User: The target is a bacterial nucleotidyltransferase.

Target sequence: MNLNEIKRVLREHKSRLERKYHVGTLGIFGSYVRDEQVEDSDLDILVDFTAPIGLFEFIDLEEELSGLLCTRVDLVSRSALKPYIGKRILSEVQLV

Starting antibody Fv, numbered sequentially along each chain (H: heavy, L: light, target residues unprefixed): VH: QVQLVQSGGGVVQPGRSLKLSCLASGYTFTDEYMNWVKQRPGRGLEWIGRIRMATGYIHYNQDFKDRFTISRDKSKNTLYLQMNSLRPEDTAVYYCARLTDESLGDWGQGTLVTVSS VL: DIQMTQSPSTLSASVGDRVTITCKASENLEFPPSWYQQKPGKAPKLLIYGASNLHTGVPSRFSGSGSGTDFTLTISSLQPDDFATYYCGQVGHRPMTFGQGTKVEVK

Backbone model:
């Protein structure tokens, strides 16, 4: 699945994810955005939440995204980013 | 009282297989993750993977995915670790642990696996 | 992967001492870490979860603090039962990762 197909699938499901998991924003970053992905590459997804969620809900969201996109998803919360490293991720992220 | 009772270890030759078991009791909640953790002699803790007991969904540490398989028997409340193509570096104590309250709150007693020619 | 780095690796202390162990995560943790105690031949035992919450049955001399990337386990007055190895661990990011451990031994 290429980057454009991934964005399309995420857009199709975004409203449901917002309701179920309090998702605010979703973005793709890392090797898939830089076109450096290999067969075993994880798909890096940046997420922001409109309300707090628990650990099991976070894991459920990651599981669901992996299923929707047919690949391993590495879900990263925006609140977990370090200030300087986070600026680099935010500069390359492609929002959906 | 939550109890995790482990079995299935032993001494095996390189290239062989073992299946470890972890029997859980003392609680009624079934929507949880059970984990396997490896500890080599004199070394720290290394996460192998976890399984959601209600659904069977599994997450692996990629370092173990090729040779190790996690499964469960929901009716027996039992967690399994199938270890294939064993190598000397797999010599370790293997723990099962229950993920609750954002922590590994309940641990089995550990099972020693020794891989030696 | 999130690297958890503990300091010190080994600590010599006497009964009654205040002991402090630090744990540094390579990235901010959305779900704060836990602290575990392990004695030789035994499984790890949960002490602190969510960085600062005392697990049921754990003596009040144990406490945890910290946020973001920097976390601390404190034993306010070391007892003979507290000589052990301590690990911090995080469960929110895959793979789950642990610090390398801190051995607290008799001075």

Advisor: All structures and binding effects here are computed predictions, not laboratory measurements.

User: L:Glu27 in CDR-L1 grazes Ala80 and Lys82. Would L:Glu27Trp likely compromise the antibody's hold?

Advisor: Unlikely; the predicted hold tightens, making this variant the current lead. Tryptophan grazes the same residues plus Ile85. Its broad ring may cover this patch better, though such light contacts explain little.

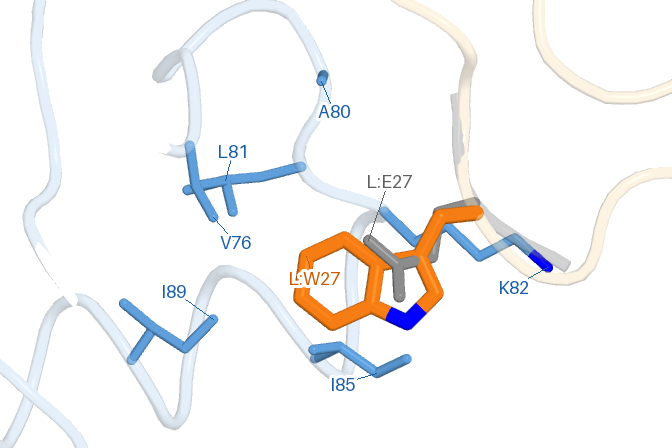
L:Glu27Trp near Ala80, Lys82 and Ile85, with the old side chain gray, the new one orange and target residues blue. Each close-up shows one of several predicted models, with close polar atoms joined by dashes; the text follows the consensus of the predictions, so the two can differ.

User: Next door, L:Asn28 brushes Ser79 and Ala80. Does L:Asn28Phe bring stronger binding than the current lead's?

Advisor: No; predicted binding is about equal, so asparagine stays. The ring rests against Ala80, perhaps too small a surface to reward it.

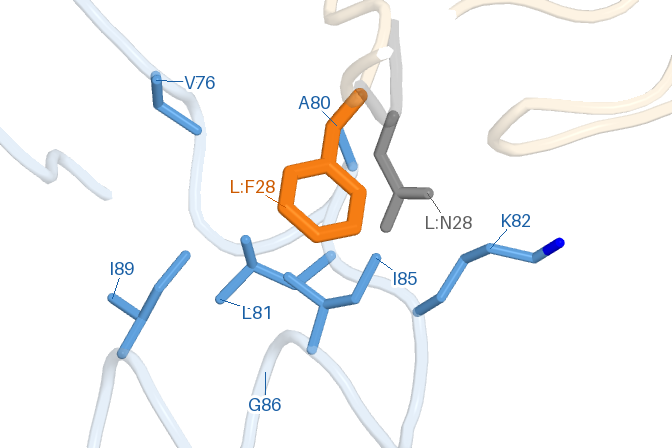
L:Asn28Phe near Ala80 and Lys82, with the old binder overlaid on the new pose.

User: H:Arg52 in CDR-H2 forms salt bridges with Asp60 and Glu63, while L:Glu30 in CDR-L1 lies against Ser77 and hydrogen-bonds to it and Ser79. What is your verdict on H:Arg52Lys with L:Glu30Met?

Advisor: Favourable; predicted binding rises, and both swaps join the lead. Lysine keeps the Asp60 bridge, while methionine trades hydrogen bonds for packing against Phe49, Phe58 and Ser77. A flexible nonpolar chain plausibly suits those rings, but neither swap can be credited separately.

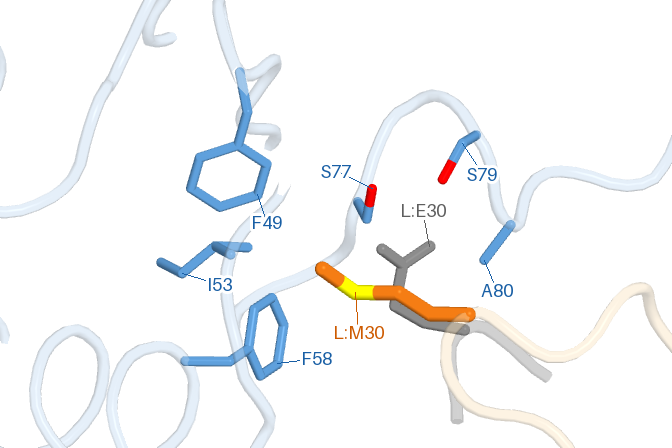
L:Glu30Met beside Phe49, Phe58 and Ser77.

User: H:Tyr33 in CDR-H1 contacts Phe56 and Ile59 and hydrogen-bonds to Asp60. Would H:Tyr33Ile weaken the hold?

Advisor: Unlikely; the modelled hold tightens, and this becomes the lead. Isoleucine touches only Ile59. Elsewhere, H:Tyr57 gains contact with Glu62 and L:Phe31 loses Phe58. A smaller side chain may let the heavy chain settle better against the target helix.

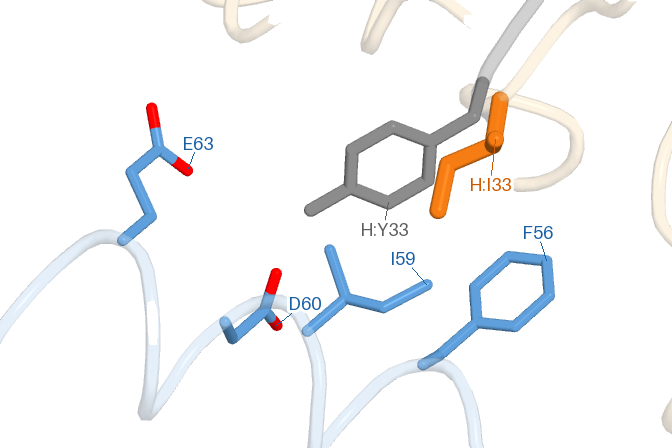
H:Tyr33Ile facing Phe56, Ile59 and Asp60.

User: L:Phe31 in CDR-L1 covers Gly54 and Leu55. Does L:Phe31Leu strengthen binding?

Advisor: No; computed binding roughly matches the lead, which keeps phenylalanine. Leucine retains only Leu55, and H:Glu102 loses its packing there. Nonpolar bulk seems sufficient without a ring.

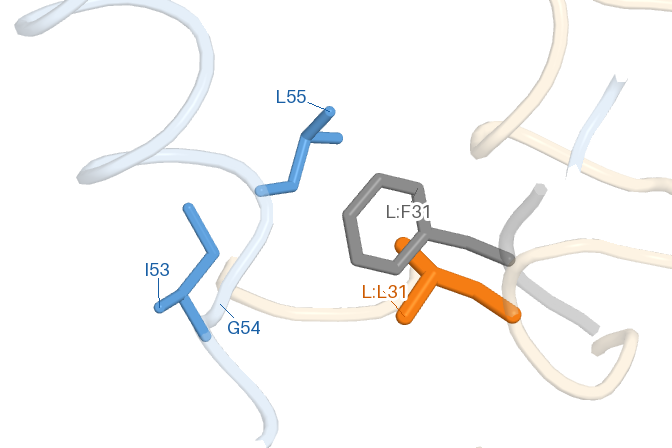
L:Phe31Leu beside Gly54 and Leu55.

User: L:Val91 in CDR-L3 also meets Leu55. How would you judge L:Val91Pro?

Advisor: Neutral; predicted binding is flat, and valine remains. Proline, similarly compact and nonpolar, preserves the contact, while L:Phe31 regains Phe58 without evident benefit.

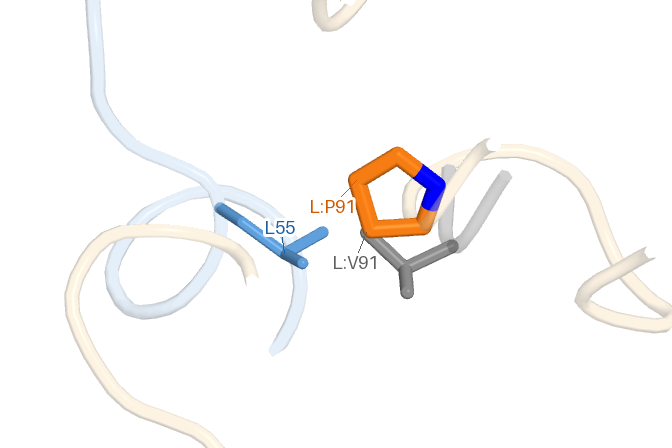
L:Val91Pro next to Leu55.

User: H:Tyr57 in CDR-H2 lies across Ile59, Glu62 and Glu63, hydrogen-bonding to Glu62. H:Glu102 in CDR-H3 touches Leu55 and hydrogen-bonds to its backbone. Would H:Tyr57Phe with H:Glu102Asp compromise the hold?

Advisor: Unlikely; the predicted hold stays about the same, and neither is adopted. Aspartate preserves the Leu55 interactions. Phenylalanine still covers Glu62 and Glu63 but loses Ile59 and the hydrogen bond. Near Arg72, H:Ile58 loses a backbone hydrogen bond and the like-charged H:Lys65 approaches. The tyrosine hydroxyl appears dispensable, at least in this pairing.

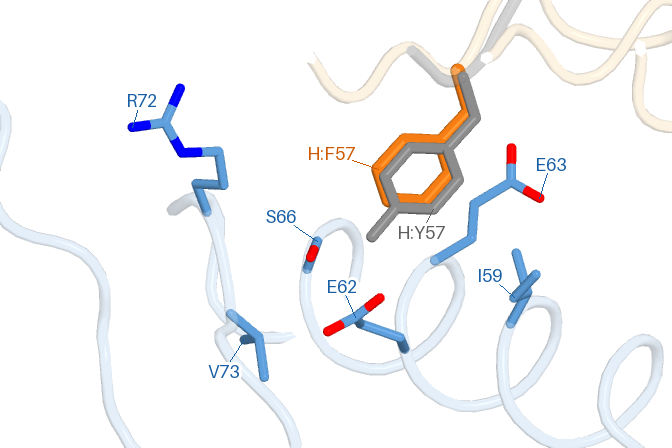
H:Tyr57Phe near Ile59, Glu62 and Glu63.

User: In CDR-H2, H:Arg50 leans on Ile59, and the H:Ile58 backbone hydrogen-bonds to Arg72. Does H:Arg50Tyr with H:Ile58Val bring stronger binding?

Advisor: No; expected binding is level, so the lead stands. Both interactions persist, and H:Lys52 now touches Ile59. Tyrosine's ring probably substitutes for arginine's nonpolar stem, while a backbone bond needs no particular side chain.

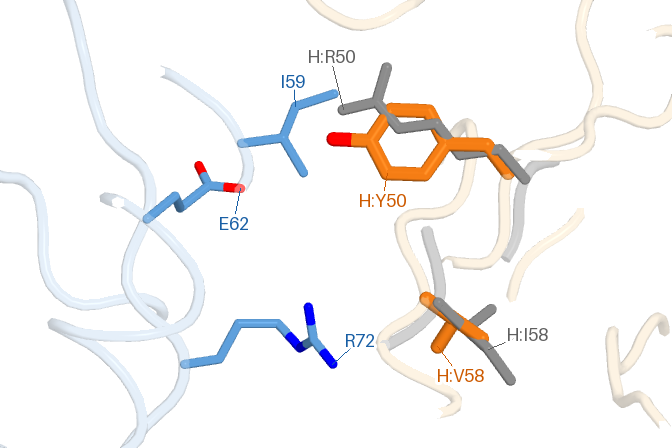
H:Arg50Tyr and H:Ile58Val near Ile59, Glu62 and Arg72.

User: Back to H:Tyr57, spanning Ile59, Glu62 and Glu63. What is the verdict on H:Tyr57Ile?

Advisor: Unfavourable; predicted binding falls, and tyrosine stays. Isoleucine reaches only Glu63. Although L:Phe31 picks up Phe58, H:Thr55 loses its packing and hydrogen bond with Glu63, and L:Arg94 its salt bridge with Asp74. Since phenylalanine was tolerated, a broad, flat ring seems to matter.

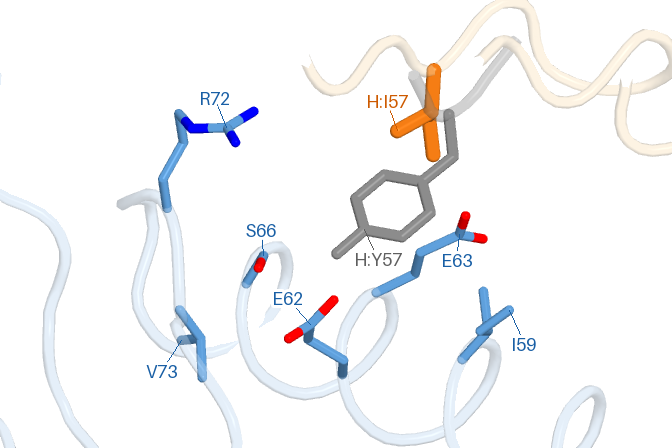
H:Tyr57Ile near Ile59, Glu62 and Glu63.

User: In CDR-H3, H:Leu99 sits against Leu55 and Phe56, while H:Asp101 has no lasting target contact. Would H:Leu99His with H:Asp101His loosen the hold?

Advisor: Unlikely; the hold is predicted to tighten, and both enter the lead. H:His99 keeps leucine's partners, and H:His101 skims them. H:Lys52 and H:His59 gain contact with Ile59 as H:Ile33 loses it. Rings beside Phe56 could help, as could removing a negative charge near an acidic helix, but the swaps' contributions are inseparable.

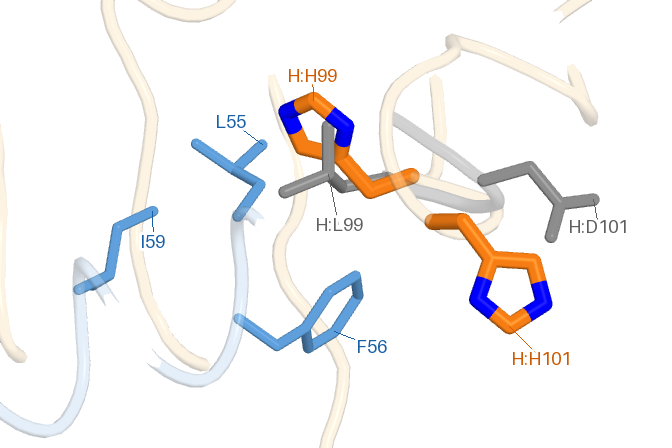
H:Leu99His and H:Asp101His near Leu55, Phe56 and Ile59.

User: L:Val91 still rests on Leu55. Does L:Val91Ala improve binding?

Advisor: No; modelled binding is much the same, and valine is kept. Alanine only just reaches Leu55, suggesting that this contact contributes little.

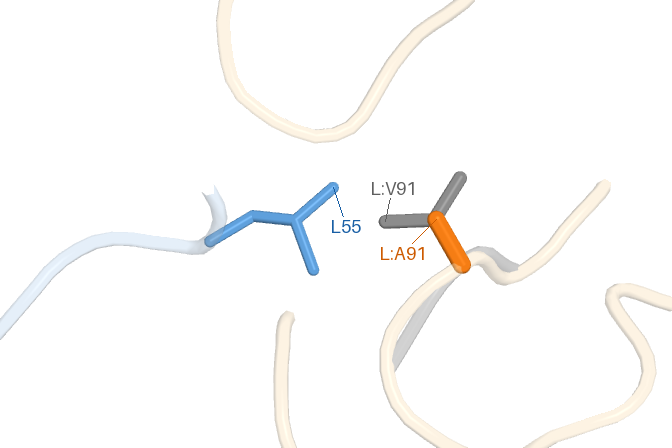
L:Val91Ala next to Leu55.

User: H:Tyr57 retains its Glu62 hydrogen bond and its packing along the helix. How would you rate H:Tyr57Glu?

Advisor: Strongly unfavourable; predicted binding drops sharply, so the lead is unchanged. Glutamate touches only Glu63, bringing like charges together. H:Lys52 and H:His59 lose Ile59, although H:Ile33 regains it and L:Phe31 meets Phe58. Repulsion probably compounds the loss of the ring.

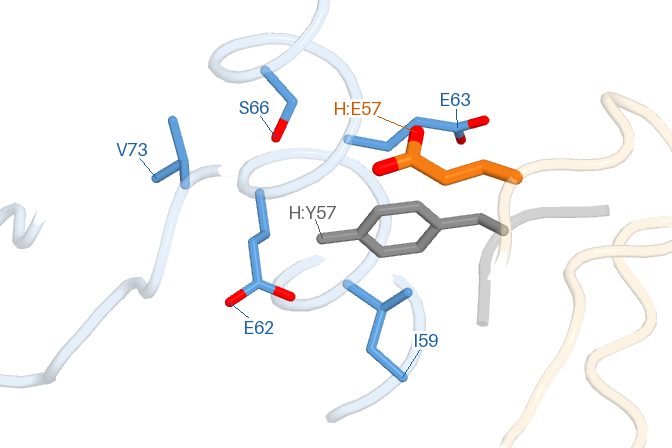
H:Tyr57Glu near Glu62 and Glu63.

User: H:Lys52 now bridges to Asp60 and Glu63 and presses against Ile59 and Glu63. L:Trp27 lies on Lys82 and Pro83. Would restoring the starting residues, through H:Lys52Arg and L:Trp27Glu, compromise the hold?

Advisor: Yes, severely, by prediction, so neither is kept. Arginine retains only the Asp60 bridge, and H:Tyr57 loses its packing on Glu62. Glutamate touches Lys82 and forms a salt bridge with it, but leaves Pro83. That probably exposed ion pair may be a poor substitute for tryptophan, which helped on its own earlier, though arginine could share the blame.

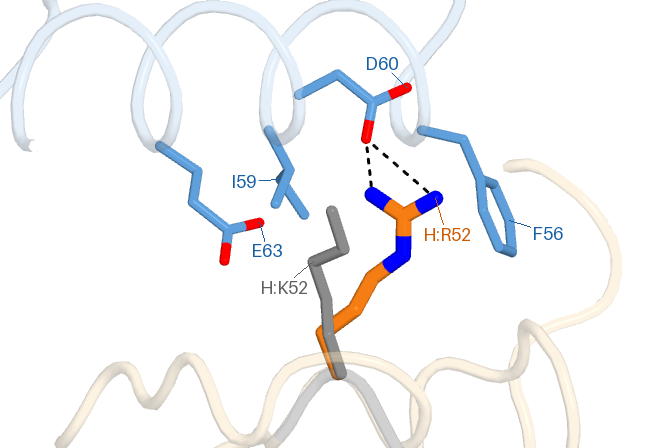
H:Lys52Arg facing Ile59, Asp60 and Glu63.

User: H:Ile58 has no persistent target contact in the current lead. Does H:Ile58Leu give stronger binding?

Advisor: No; computed binding is comparable, and isoleucine remains. A backbone hydrogen bond to Arg72 appears, but the side chain seems uninvolved.

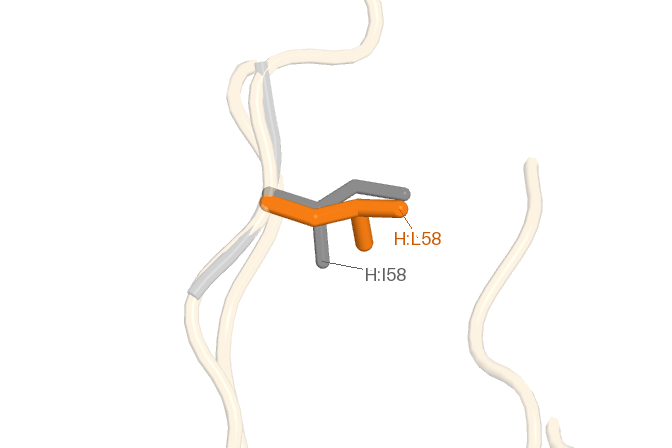
H:Ile58Leu, with no target residue close enough to draw.

User: L:Arg94 in CDR-L3 forms salt bridges with Glu62 and Asp74. Your verdict on L:Arg94Ser?

Advisor: Unfavourable; predicted binding declines, so arginine stays. Serine makes no stable contact, and H:His59 loses its packing on Ile59. Pairing with these acids probably takes both length and positive charge.

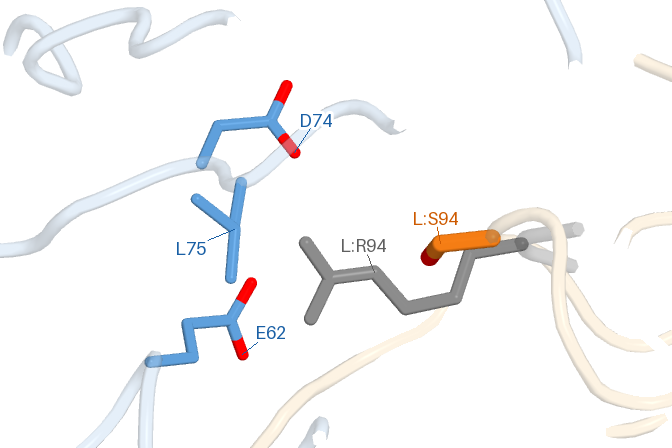
L:Arg94Ser near Glu62 and Asp74.

User: H:Ala54 in CDR-H2, like H:Ile58, makes no consistent contact. Would H:Ala54Lys with H:Ile58Leu compromise the hold?

Advisor: Unlikely; the expected hold hardly changes, and the lead stands. Neither new residue engages the target, so the added charge apparently finds no partner.

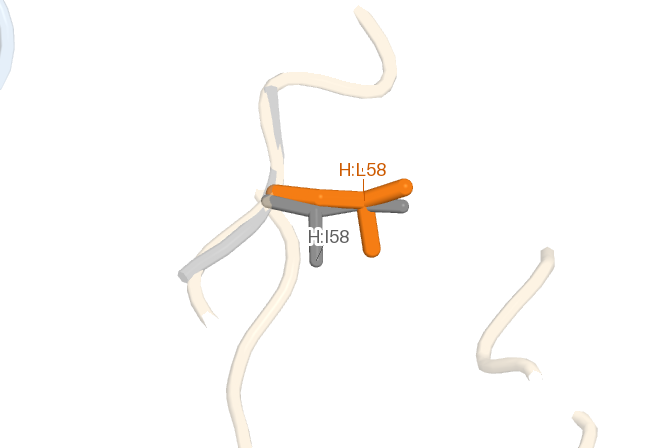
H:Ile58Leu, without any target residue near enough to show.

User: H:Glu32 in CDR-H1 also lacks a regular contact. Does H:Glu32Ser with H:Ile58Leu strengthen binding?

Advisor: No; predicted binding matches the lead, and neither is adopted. Both remain clear of the target, which probably explains why removing this charge matters little.

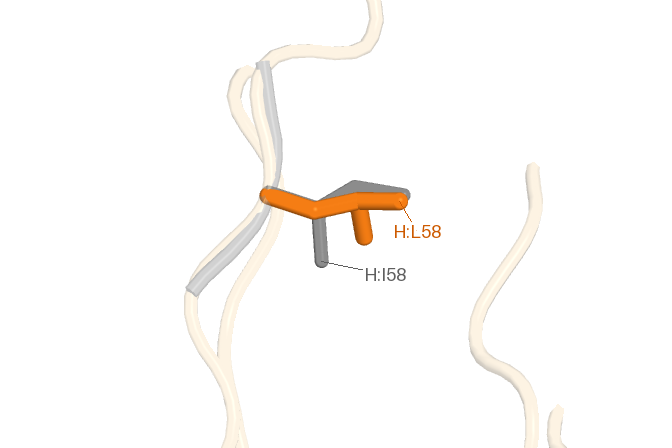
H:Ile58Leu, with no target residue within drawing range.

User: Which design is best overall?

Advisor: The one combining H:Tyr33Ile, H:Arg52Lys, H:Leu99His, H:Asp101His, L:Glu27Trp and L:Glu30Met. It is predicted to bind far better than the start, with a confidently modelled interface.

Final sequence: VH: QVQLVQSGGGVVQPGRSLKLSCLASGYTFTDEIMNWVKQRPGRGLEWIGRIKMATGYIHYNQDFKDRFTISRDKSKNTLYLQMNSLRPEDTAVYYCARHTHESLGDWGQGTLVTVSS VL: DIQMTQSPSTLSASVGDRVTITCKASWNLMFPPSWYQQKPGKAPKLLIYGASNLHTGVPSRFSGSGSGTDFTLTISSLQPDDFATYYCGQVGHRPMTFGQGTKVEVK

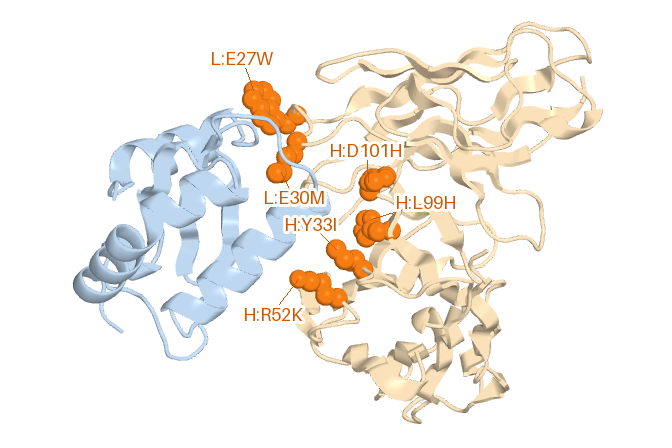
The final complex, with the target pale blue, the binder pale orange and side chains that differ from the start as orange spheres.

User: What does this target want from a binder?

Advisor: The predictions favour nonpolar coverage of its hydrophobic patches, with positive charges placed against its acids. Along the acidic helix, that means an aromatic ring at H:57 over Glu62 and Glu63, a long cation at L:94 reaching Glu62 and Asp74, and, in the best design, lysine at H:52 for Asp60 and Glu63.

Around Leu55, Phe56 and Ile59, they favour compact isoleucine over tyrosine at H:33, and histidines at H:99 and H:101 as a pair. On the light chain, tryptophan at L:27 suits Lys82 and Pro83, and methionine at L:30, introduced alongside H:Lys52, meets Phe58 and Ser77. L:31 and L:91 tolerate smaller nonpolar residues, while the swaps tried at L:28, H:32, H:50, H:54, H:58 and H:102 bring no predicted gain.

The predictions argue against removing the H:57 ring, especially for an acid, against replacing L:Arg94 with a short neutral residue, and against restoring H:Arg52 and L:Glu27 together.